User: The target is an MmcQ family protein from Treponema: MKYTMRGGEAKIREMEAIGFVRRDGLYVLRKNLPKSGFFAELAFLPGTDSLDVRVYEKTSGERYAIFDMPGASGPFVSAMRDEVRRIVDDVSGRCVGNADIREKYVSYVEEAFSCRADYPWENTPDYCVFRCGNRKWFALVMRITLRQLGLEGDGNVSVVNLKADAEKISAGLVDRKSVFPAYHMNKKYWITVLLSSATDFDFLCRLTERSYGLVSKR
The starting binder is a nanobody of 125 residues: QVQLVESGGGSVQAGGSLRLSCAASGNISIIYNMGWFRQGPGKEREGVASIHLKLGLAYYTDSVKGRFTISQDNAKNTIYLQMNSLKPEDTAMYFCAGVRDDDSDGVRVSDVDYWGRGTQVTVSS

The predicted pose of the binder on its target:
């Protein structure tokens, strides 16, 4: 059964972060359906905008073909489809939402500051930097681990390093929810901000404008 | 204050290799980038390669990409420049550079806060 989501390199990295593994040219994730003795296999083909979901019985390993039949409407298959829908929505929201915020942010910066993202590092192709006219960095976009932010869990997140007023940093700008101590930059003058749906986007834009102002005055 | 001491310069024939080293000492916690610059006869000093010491991100000028490799040894506060496939036009005084600004590429002379004394590299045909 096919479900719509968007594909791309950034989306692939999010999918790997939540447990998708490469198998035969696909990215595959197995999820148990705990009340039925079945499991769902979610398959993503790079370059498409869809997930193919197949349901299998755990003990036999046989495909449950009734799940795919449009006319099937019994309480068992309907409950299973509802459970699979919830899984797909969760997976899509985590992969698409995070990628959308990073892409939205990069586009915002390019338009608002009439600049282009520079991708100078071949080993980290999704890292980019934005420069003022004086060539100094006012925003550095990275993909780092949750652990590198001091958070628990497996996975990677997109972040941006921004310059901020030192007095605001010392006065509690770092909340450890969307604004963190700077990753690998001077913590007195820089912050690290999550590029996720958890971050207020208008606030992120104001922080970015302030970073530009602080850096460009040099 | 930060002190930068280069070593490893010398003479080689075209196509040869050299490895430069630059050891940093003093208040090294204030520098975020280190790099290599060069100055040929009658030319202005130009950036060659730089590395962000915390992030490990390296920049190269187009003229040395694929031939030169910058690296670091954090335990020794030292950076290296491995120079392969050397050409006569690589002949220059090579300078180690330290950059305090963490918002810089570290490849412009105006970015540099600390200079080494330099080491001569001569490539003969």
């Amino acid at each position: 059964m096919k479900y719509t989501m968007r594909g791309g390199e950034a989306k692939i990295r999010e999918m790997e972060a939540i447990g998708f593994v490469r198998r035969d040219g696909l990215y595959v994730l197995r999820k148990n359906l705990p009340k039925s003795g079945f499991f769902a296999e979610l398959a993503f083909l790079p370059g498409t905008d869809s997930l193919d979901v197949r349901v299998y019985e755990k003990t036999s390993g046989e495909r449950y073909a009734i799940f795919d039949m449009p006319g099937a409407s019994g309480p068992f298959v309907s409950a299973m489809r509802d459970e699979v829908r919830r899984i797909v929505d969760d997976v899509s929201g985590r992969c698409v939402g995070n990628a959308d915020i990073r892409e939205k942010y990069v586009s915002y910066v390019e338009e608002a500051f009439s600049c282009r993202a520079d991708y100078p590092w071949e080993n980290t192709p999704d890292y980019c930097v934005f420069r003022c006219g004086n060539r100094k960095w006012f925003a550095l976009v990275m993909r780092i681990t949750l652990r590198q932010l001091g958070l628990e869990g497996d996975g990677n997140v997109s972040v941006v390093n921004l310059k901020a007023d030192a007095e605001k940093i010392s006065a509690g700008l770092v909340d450890r929810k969307s604004v963190f101590p700077a990753y690998h930059m001077n913590k007195k003058y820089w912050i690290t901000v999550l590029l996720s749906s958890a971050t207020d986007f208008d606030f992120l834009c104001r922080l970015t404008e302030r970073s530009y102002g602080l850096v460009s005055k040099r | 204050q930060v002190q930068l001491v280069e070593s490893g310069g010398g003479s080689v024939q075209a196509g040869g290799s050299l490895r430069l080293s630059c050891a940093a000492s003093g208040n090294i916690s204030i520098i975020y980038n280190m790099g290599w610059f060069r100055q040929g006869p009658g030319k202005e000093r130009e950036g060659v390669a730089s590395i962000h010491l915390k992030l490990g991100l390296a920049y190269y000028t187009d003229s040395v990409k694929g031939r030169f490799t910058i690296s670091q040894d954090n335990a020794k506060n030292t950076i290296y420049l491995q120079m392969n496939s050397l050409k006569p036009e690589d002949t220059a005084m090579y300078f180690c550079a330290g950059v305090r600004d963490d918002d810089s590429d570290g490849v412009r002379v105006s970015d540099v806060d600390y200079w080494g004394r330099g080491t001569q590299v001569t490539v003969s045909s």
Where do they meet?

Reply: All structures and outcomes described here are computed predictions, and none is a measurement. Numbering is sequential along each chain and follows no antibody scheme.

The site consists mostly of target loops, rich in aromatic and positively charged residues. From the binder's CDR1, Tyr32 rests against target Met185 and Asn186. From CDR2, Leu55 meets target Tyr183 and His184, and Leu57 meets Trp121 and Tyr127. CDR3 brings Asp101, Asp102, Asp103, Asp105 and Asp111 to a target surface that includes Arg131, Lys136, Trp137, Lys163, Trp190 and Arg218. Each mutant is compared with the reference, the best design so far, which at first is the starting nanobody.

User: What happens with glutamate in place of the binder's Asp103?

Reply: Predicted binding is weaker. Asp103 lies against target Lys136, Trp137 and Trp190, pairs its backbone with that of Trp137, and forms salt bridges with Lys163 and Arg218. Glutamate keeps all this, and binder Lys65 gains a salt bridge with target Glu122. However, binder Asp102 and Asp105 lose their hydrogen bonds to Trp190 and Trp137, respectively. The longer side chain may displace its neighbours.

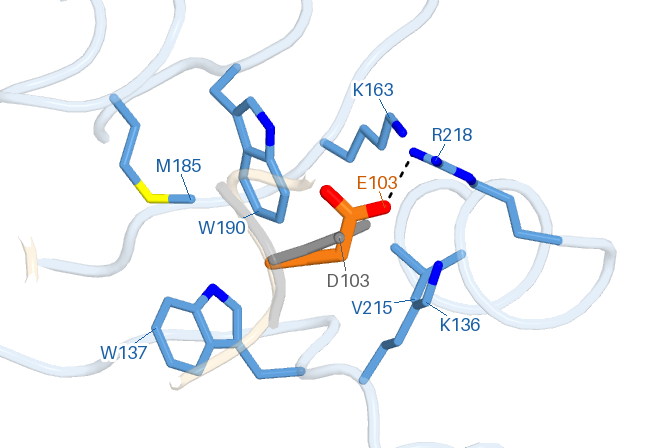
Glutamate (orange) in place of Asp103 (gray), with target residues in blue, including Trp137, Lys163 and Arg218. The close-ups each come from a single predicted structure, whose polar contacts are dashed; only those that persist from model to model count as bonds in the text.

User: And arginine in place of Leu57, in CDR2?

Reply: This is predicted to weaken binding greatly. Leucine offers a nonpolar surface to the rings of target Trp121 and Tyr127. The mutant has no reliably modelled position on the target, so its contacts cannot be compared, but a long, charged side chain may suit this spot poorly.

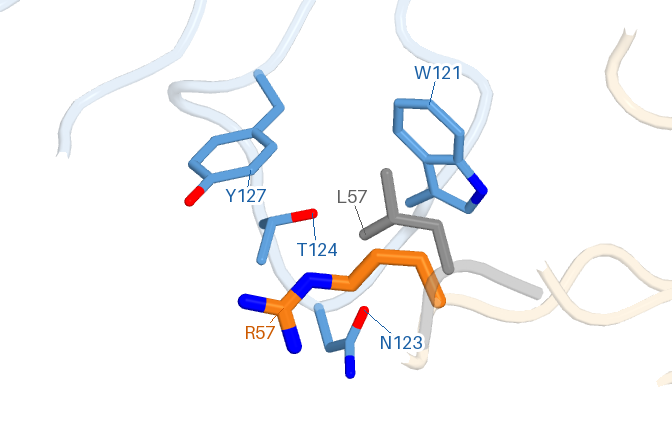
Arginine in place of Leu57, with target Trp121, Thr124 and Tyr127.

User: What about histidine in place of Leu57?

Reply: Affinity is expected to drop sharply. Histidine still touches target Trp121 and Tyr127 and adds packing and a hydrogen bond with Thr124, while binder Asp105 loses its hydrogen bond to target Trp137. The polar ring is probably a poor substitute for leucine's hydrophobic surface, despite the new bond.

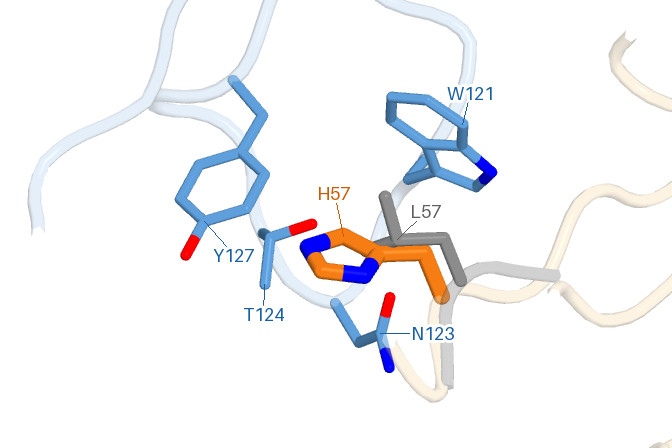
Histidine in place of Leu57, with target Trp121, Thr124 and Tyr127.

User: How does proline in place of Asp102 fare in CDR3?

Reply: Predicted binding is much weaker. Asp102 sits against target Met185 and Trp190 and hydrogen bonds to Trp190 and the backbone of Asn186. Proline retains only the packing against Trp190, and binder Asp103 loses its salt bridge with target Lys163. Proline's side chain cannot accept hydrogen bonds, and its ring may also distort the loop.

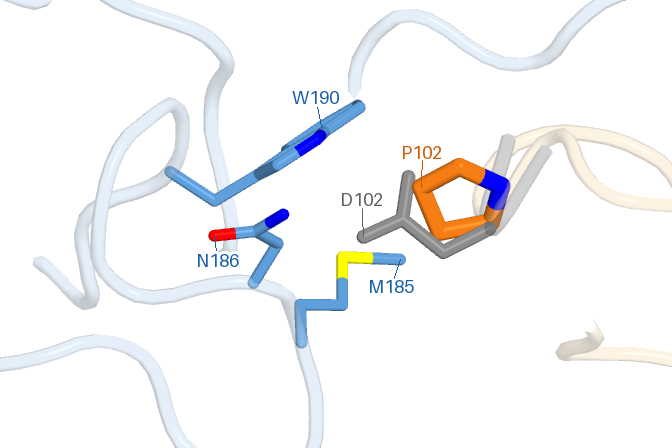
Proline in place of Asp102, with target Met185, Asn186 and Trp190.

User: And threonine in place of Asp102?

Reply: This mutation is expected to reduce affinity greatly. Threonine keeps the contact with target Met185 and a hydrogen bond to Trp190, but gives up the packing against that ring and the bond to the Asn186 backbone. Binder Asp105 also loses its bond to target Trp137. A hydroxyl apparently cannot link the partners that the carboxylate does.

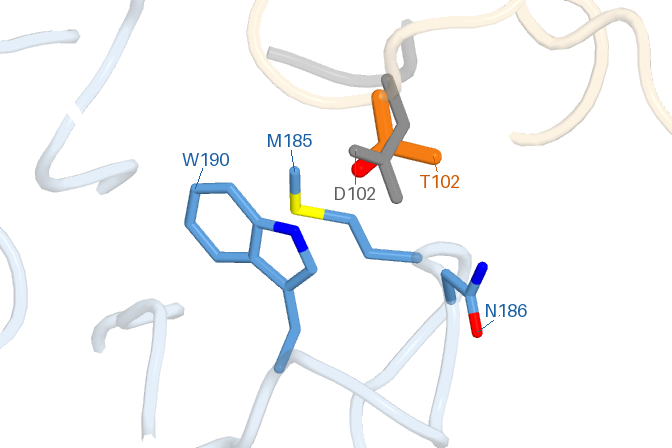
Threonine in place of Asp102, with target Met185, Asn186 and Trp190.

User: What does isoleucine in place of the binder's Leu55 do?

Reply: It is predicted to weaken binding by a wide margin. Leucine touches target Tyr183 and His184, whereas isoleucine reaches only His184, and binder Tyr32 comes away from target Met185. The backbone of binder Lys54 gains a hydrogen bond to His184, and binder Lys65 pairs with target Glu122, but these do not compensate. Since the side chains are isomers, shape is the likely cause: isoleucine branches closer to the backbone.

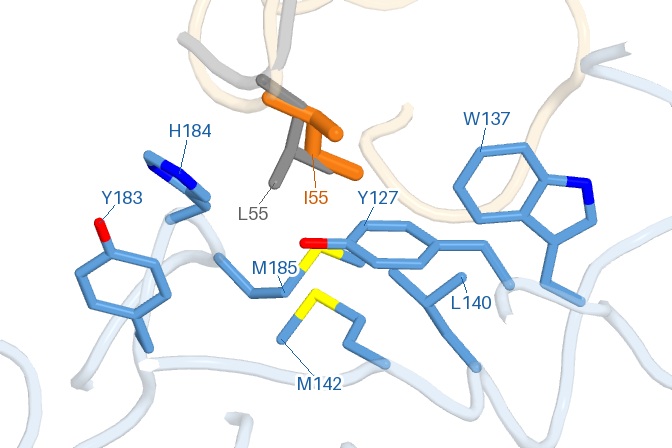
Isoleucine in place of Leu55, with target Tyr183, His184 and Met185.

User: What about glutamine in place of Asp103?

Reply: Predicted binding is far weaker. Glutamine stays against target Lys136, Trp137 and Trp190, but the salt bridges with Lys163 and Arg218 and the backbone pairing with Trp137 disappear. Binder Asp101 also loses its bridge to Arg218, and binder Asp105 its hydrogen bond to Trp137. Removing this charge seems to unsettle the surrounding polar network.

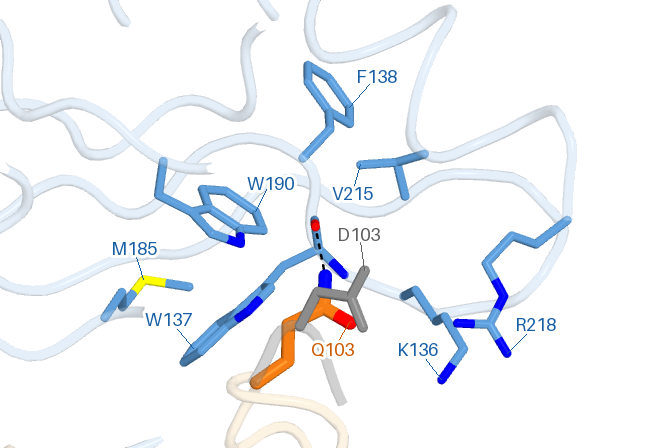
Glutamine in place of Asp103, with target Lys136, Trp137, Trp190 and Arg218.

User: And phenylalanine in place of Asp105, further along CDR3?

Reply: A large loss of affinity is expected. Asp105 forms a salt bridge with target Arg131 and a hydrogen bond with Trp137. Phenylalanine trades these for packing against Pro120, Trp121, Arg131 and Trp137, and binder Asp103 loses its bridge to target Lys163. The broader nonpolar contact appears to be worth less than the polar pairings it replaces.

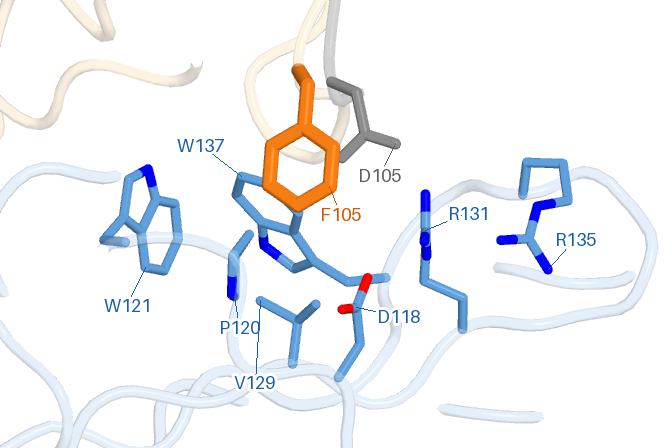
Phenylalanine in place of Asp105, with target Pro120, Trp121, Arg131 and Trp137.

User: How does threonine in place of Asp103 compare?

Reply: It is predicted to weaken binding. Threonine preserves the backbone pairing with target Trp137 and still touches Trp137 and Trp190. Being neutral, it makes no salt bridge with Lys163 or Arg218, which probably explains the loss, and it also leaves Lys136. The starting nanobody remains the reference.

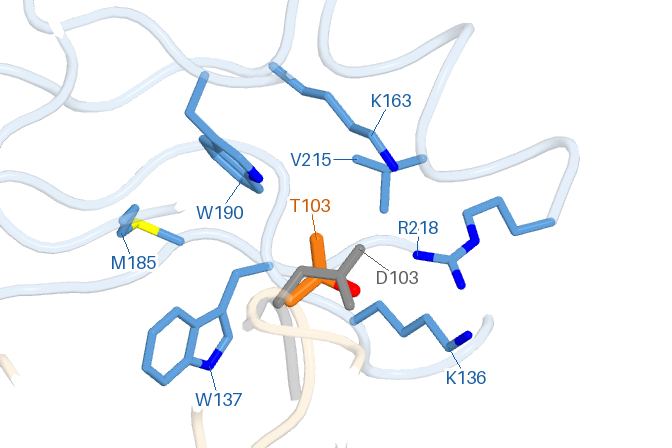
Threonine in place of Asp103, with target Trp137, Lys163 and Arg218.

User: What happens with proline in place of Ala58, in CDR2?

Reply: Predicted binding is stronger. Alanine only grazes target Trp121, while proline rests against it and forms a hydrogen bond to it through the backbone. Proline's ring offers more nonpolar surface and restricts the backbone, which may hold this stretch in a shape suited to the tryptophan. This mutant becomes the reference.

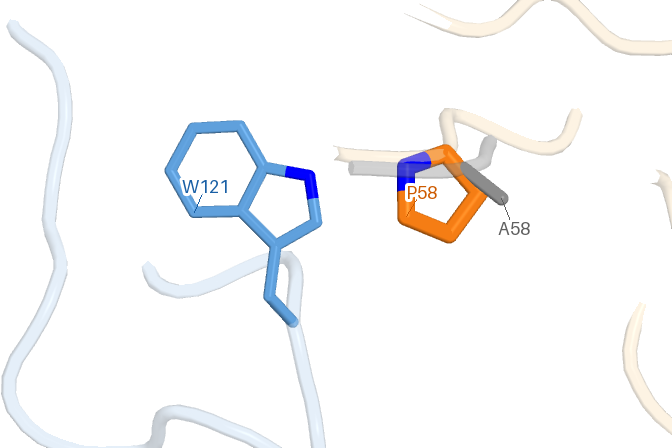
Proline in place of Ala58, with target Trp121.

User: With Pro58 present, what does threonine in place of Asp103 do?

Reply: It is expected to reduce affinity greatly against the new reference. Again the contacts with target Trp137 and Trp190 survive, while the Lys136 contact and the salt bridges with Lys163 and Arg218 go. Binder Arg108 no longer lies near the like charge of Lys136, but any relief seems small beside those losses.

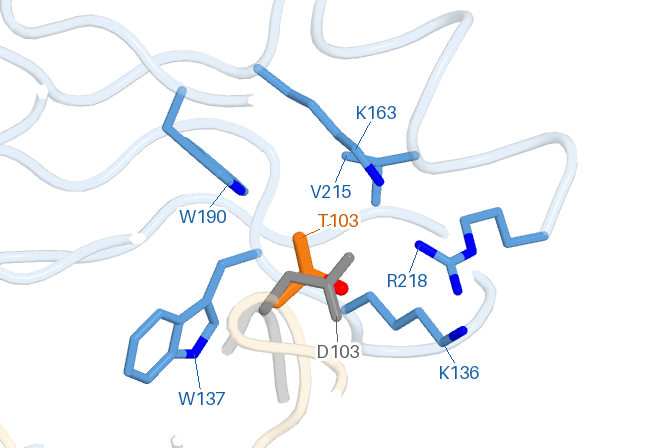
Threonine in place of Asp103, with target Lys136, Lys163 and Arg218.

User: And glutamate in place of Asp103 on this reference?

Reply: Predicted binding is much weaker. Glutamate reproduces aspartate's contacts, binder Leu57 gains contact with target Thr124, and the backbone of binder Asp102 bonds to target Trp137. Yet binder Pro58 loses its packing against target Trp121, and binder Asp105 again loses its hydrogen bond to Trp137. This suggests that length matters here as well as charge.

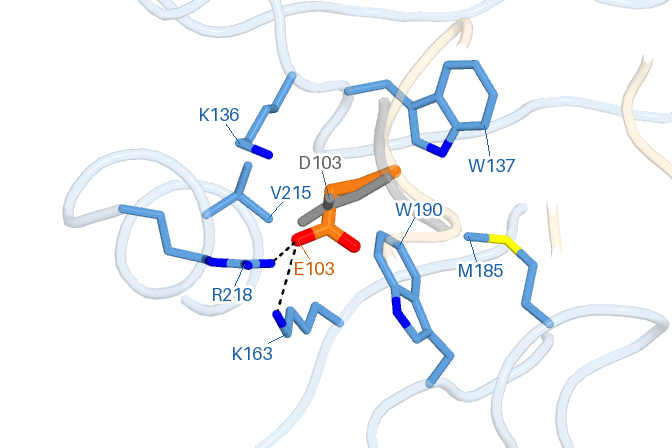
Glutamate in place of Asp103, with target Trp137, Lys163, Trp190 and Arg218.

User: What about tryptophan in place of Asp103?

Reply: It is predicted to weaken binding severely. No dependable arrangement of the complex emerges, so the new contacts are unknown. A bulky, neutral ring plausibly fits badly where aspartate tucks against target Trp137 and Trp190, and it cannot form salt bridges with Lys163 or Arg218.

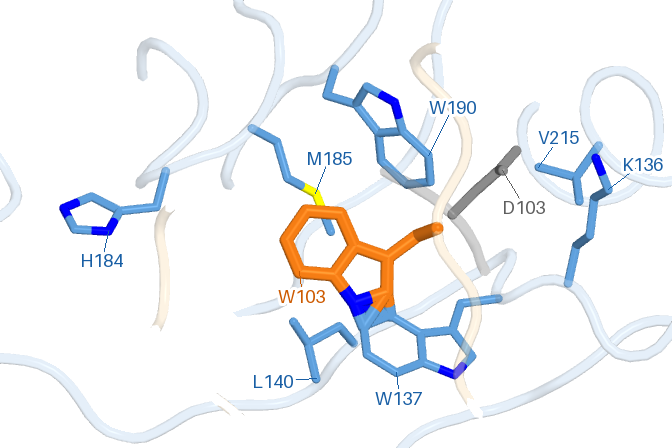
Tryptophan in place of Asp103, with target Lys136, Trp137 and Trp190.

User: How does isoleucine in place of Val99 fare in CDR3?

Reply: This is expected to enhance affinity. Neither side chain makes a lasting contact with the target, so direct contacts do not explain the gain. Binder Arg108 is no longer close to target Lys136, which may ease repulsion, and the larger side chain could help support the loop, but both ideas are conjecture. The reference now carries Pro58 and Ile99.

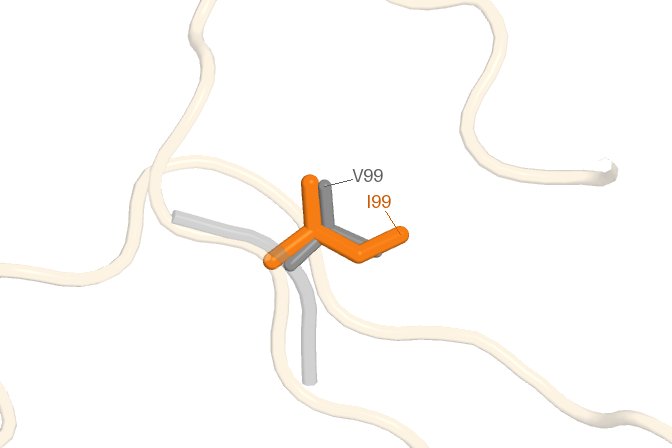
Isoleucine in place of Val99, with no target residue near enough to be drawn.

User: What does tryptophan in place of Leu57 do?

Reply: Predicted binding is far weaker. Tryptophan keeps leucine's contacts with target Trp121 and Tyr127 and extends to Leu140 and Met142, so the contacts alone do not account for the loss. Taken with arginine and histidine, it suggests that this spot prefers a compact aliphatic side chain.

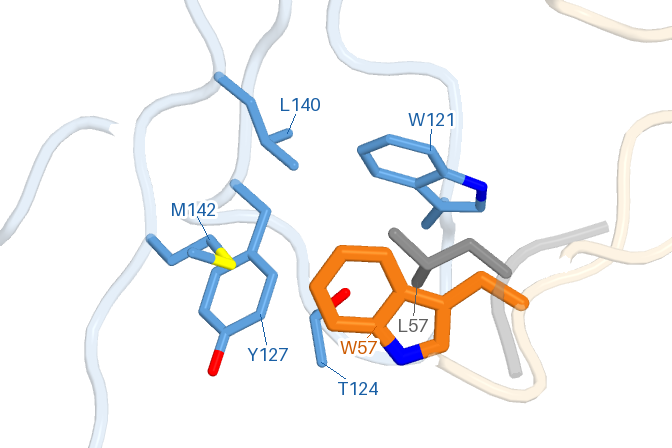
Tryptophan in place of Leu57, with target Trp121, Tyr127, Leu140 and Met142.

User: And threonine in place of Pro58?

Reply: This is predicted to weaken binding greatly. Threonine retains the backbone hydrogen bond to target Trp121 but loses proline's packing against it. Alanine also makes little contact there, so proline's advantage probably comes from the fit or rigidity of its ring more than from the hydrogen bond alone.

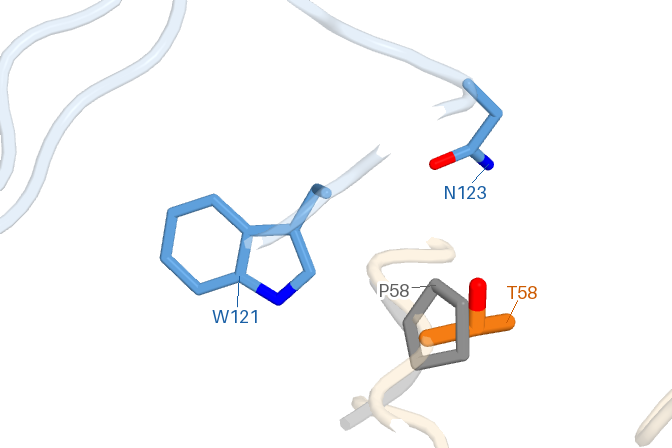
Threonine in place of Pro58, with target Trp121 and Asn123.

User: What about tyrosine in place of Asp102?

Reply: Affinity is expected to fall steeply. Tyrosine touches target Trp137 and Met185 but loses aspartate's hold on Trp190 and the Asn186 backbone. Binder Asp101 loses its salt bridges with target Lys136 and Arg218, and binder Asp103 its packing against Trp137. New links from binder His52 to target His184 and from Asp103 to Lys136 do not make up for this. The large ring seems to rearrange the interface, and the reference stays unchanged.

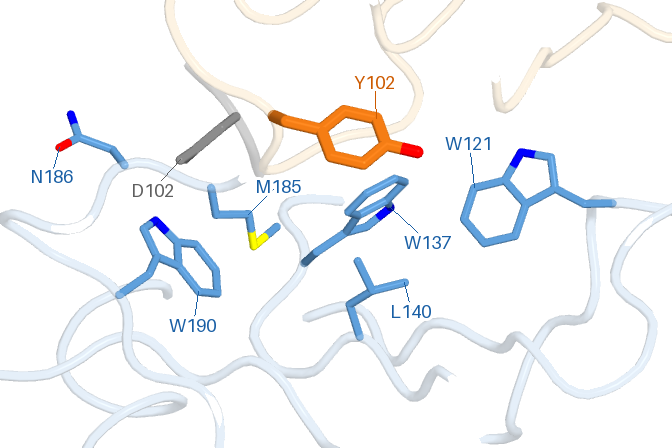
Tyrosine in place of Asp102, with target Trp137, Met185, Asn186 and Trp190.

User: Which design is best overall?

Reply: It is the nanobody with proline in place of Ala58 and isoleucine in place of Val99. Its predicted binding is much stronger than that of the starting design, and its interface is modelled with confidence.

Its sequence is: QVQLVESGGGSVQAGGSLRLSCAASGNISIIYNMGWFRQGPGKEREGVASIHLKLGLPYYTDSVKGRFTISQDNAKNTIYLQMNSLKPEDTAMYFCAGIRDDDSDGVRVSDVDYWGRGTQVTVSS

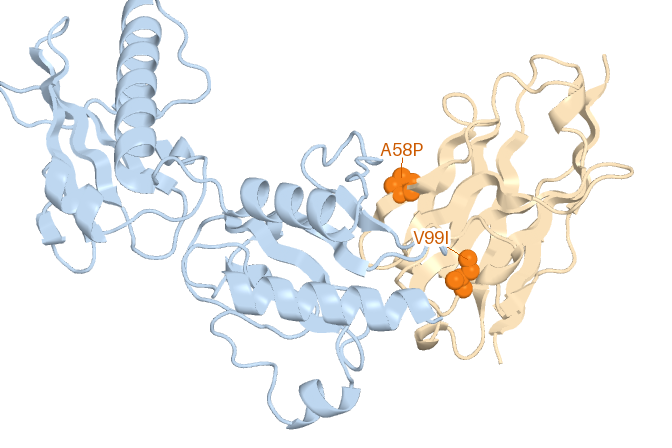
The whole final complex, with the target pale blue, the binder pale orange and the side chains of Pro58 and Ile99 as orange spheres.

User: What does this target want from a binder?

Reply: The predictions favor short, acidic side chains in CDR3. Binder Asp103 pairs with target Lys163 and Arg218, Asp102 hydrogen bonds to target Trp190 and the Asn186 backbone, and Asp105 engages target Arg131, Trp137 and, in the final design, Arg135. Binder Asp101 and Asp111 add salt bridges with target Lys136, though no mutant tests them.

In CDR2, the predictions favor closely fitting nonpolar side chains: Leu55 against target Tyr183 and His184, Leu57 against Trp121 and Tyr127, and Pro58 against Trp121. Away from direct contact, they prefer isoleucine to valine at binder position 99.

They argue against removing the charge at binder positions 102, 103 or 105, lengthening Asp103, shifting the branch of Leu55, or putting a polar or bulky residue at 57. Added contacts do not by themselves improve predicted binding here, especially when they cost the aspartates their existing partners.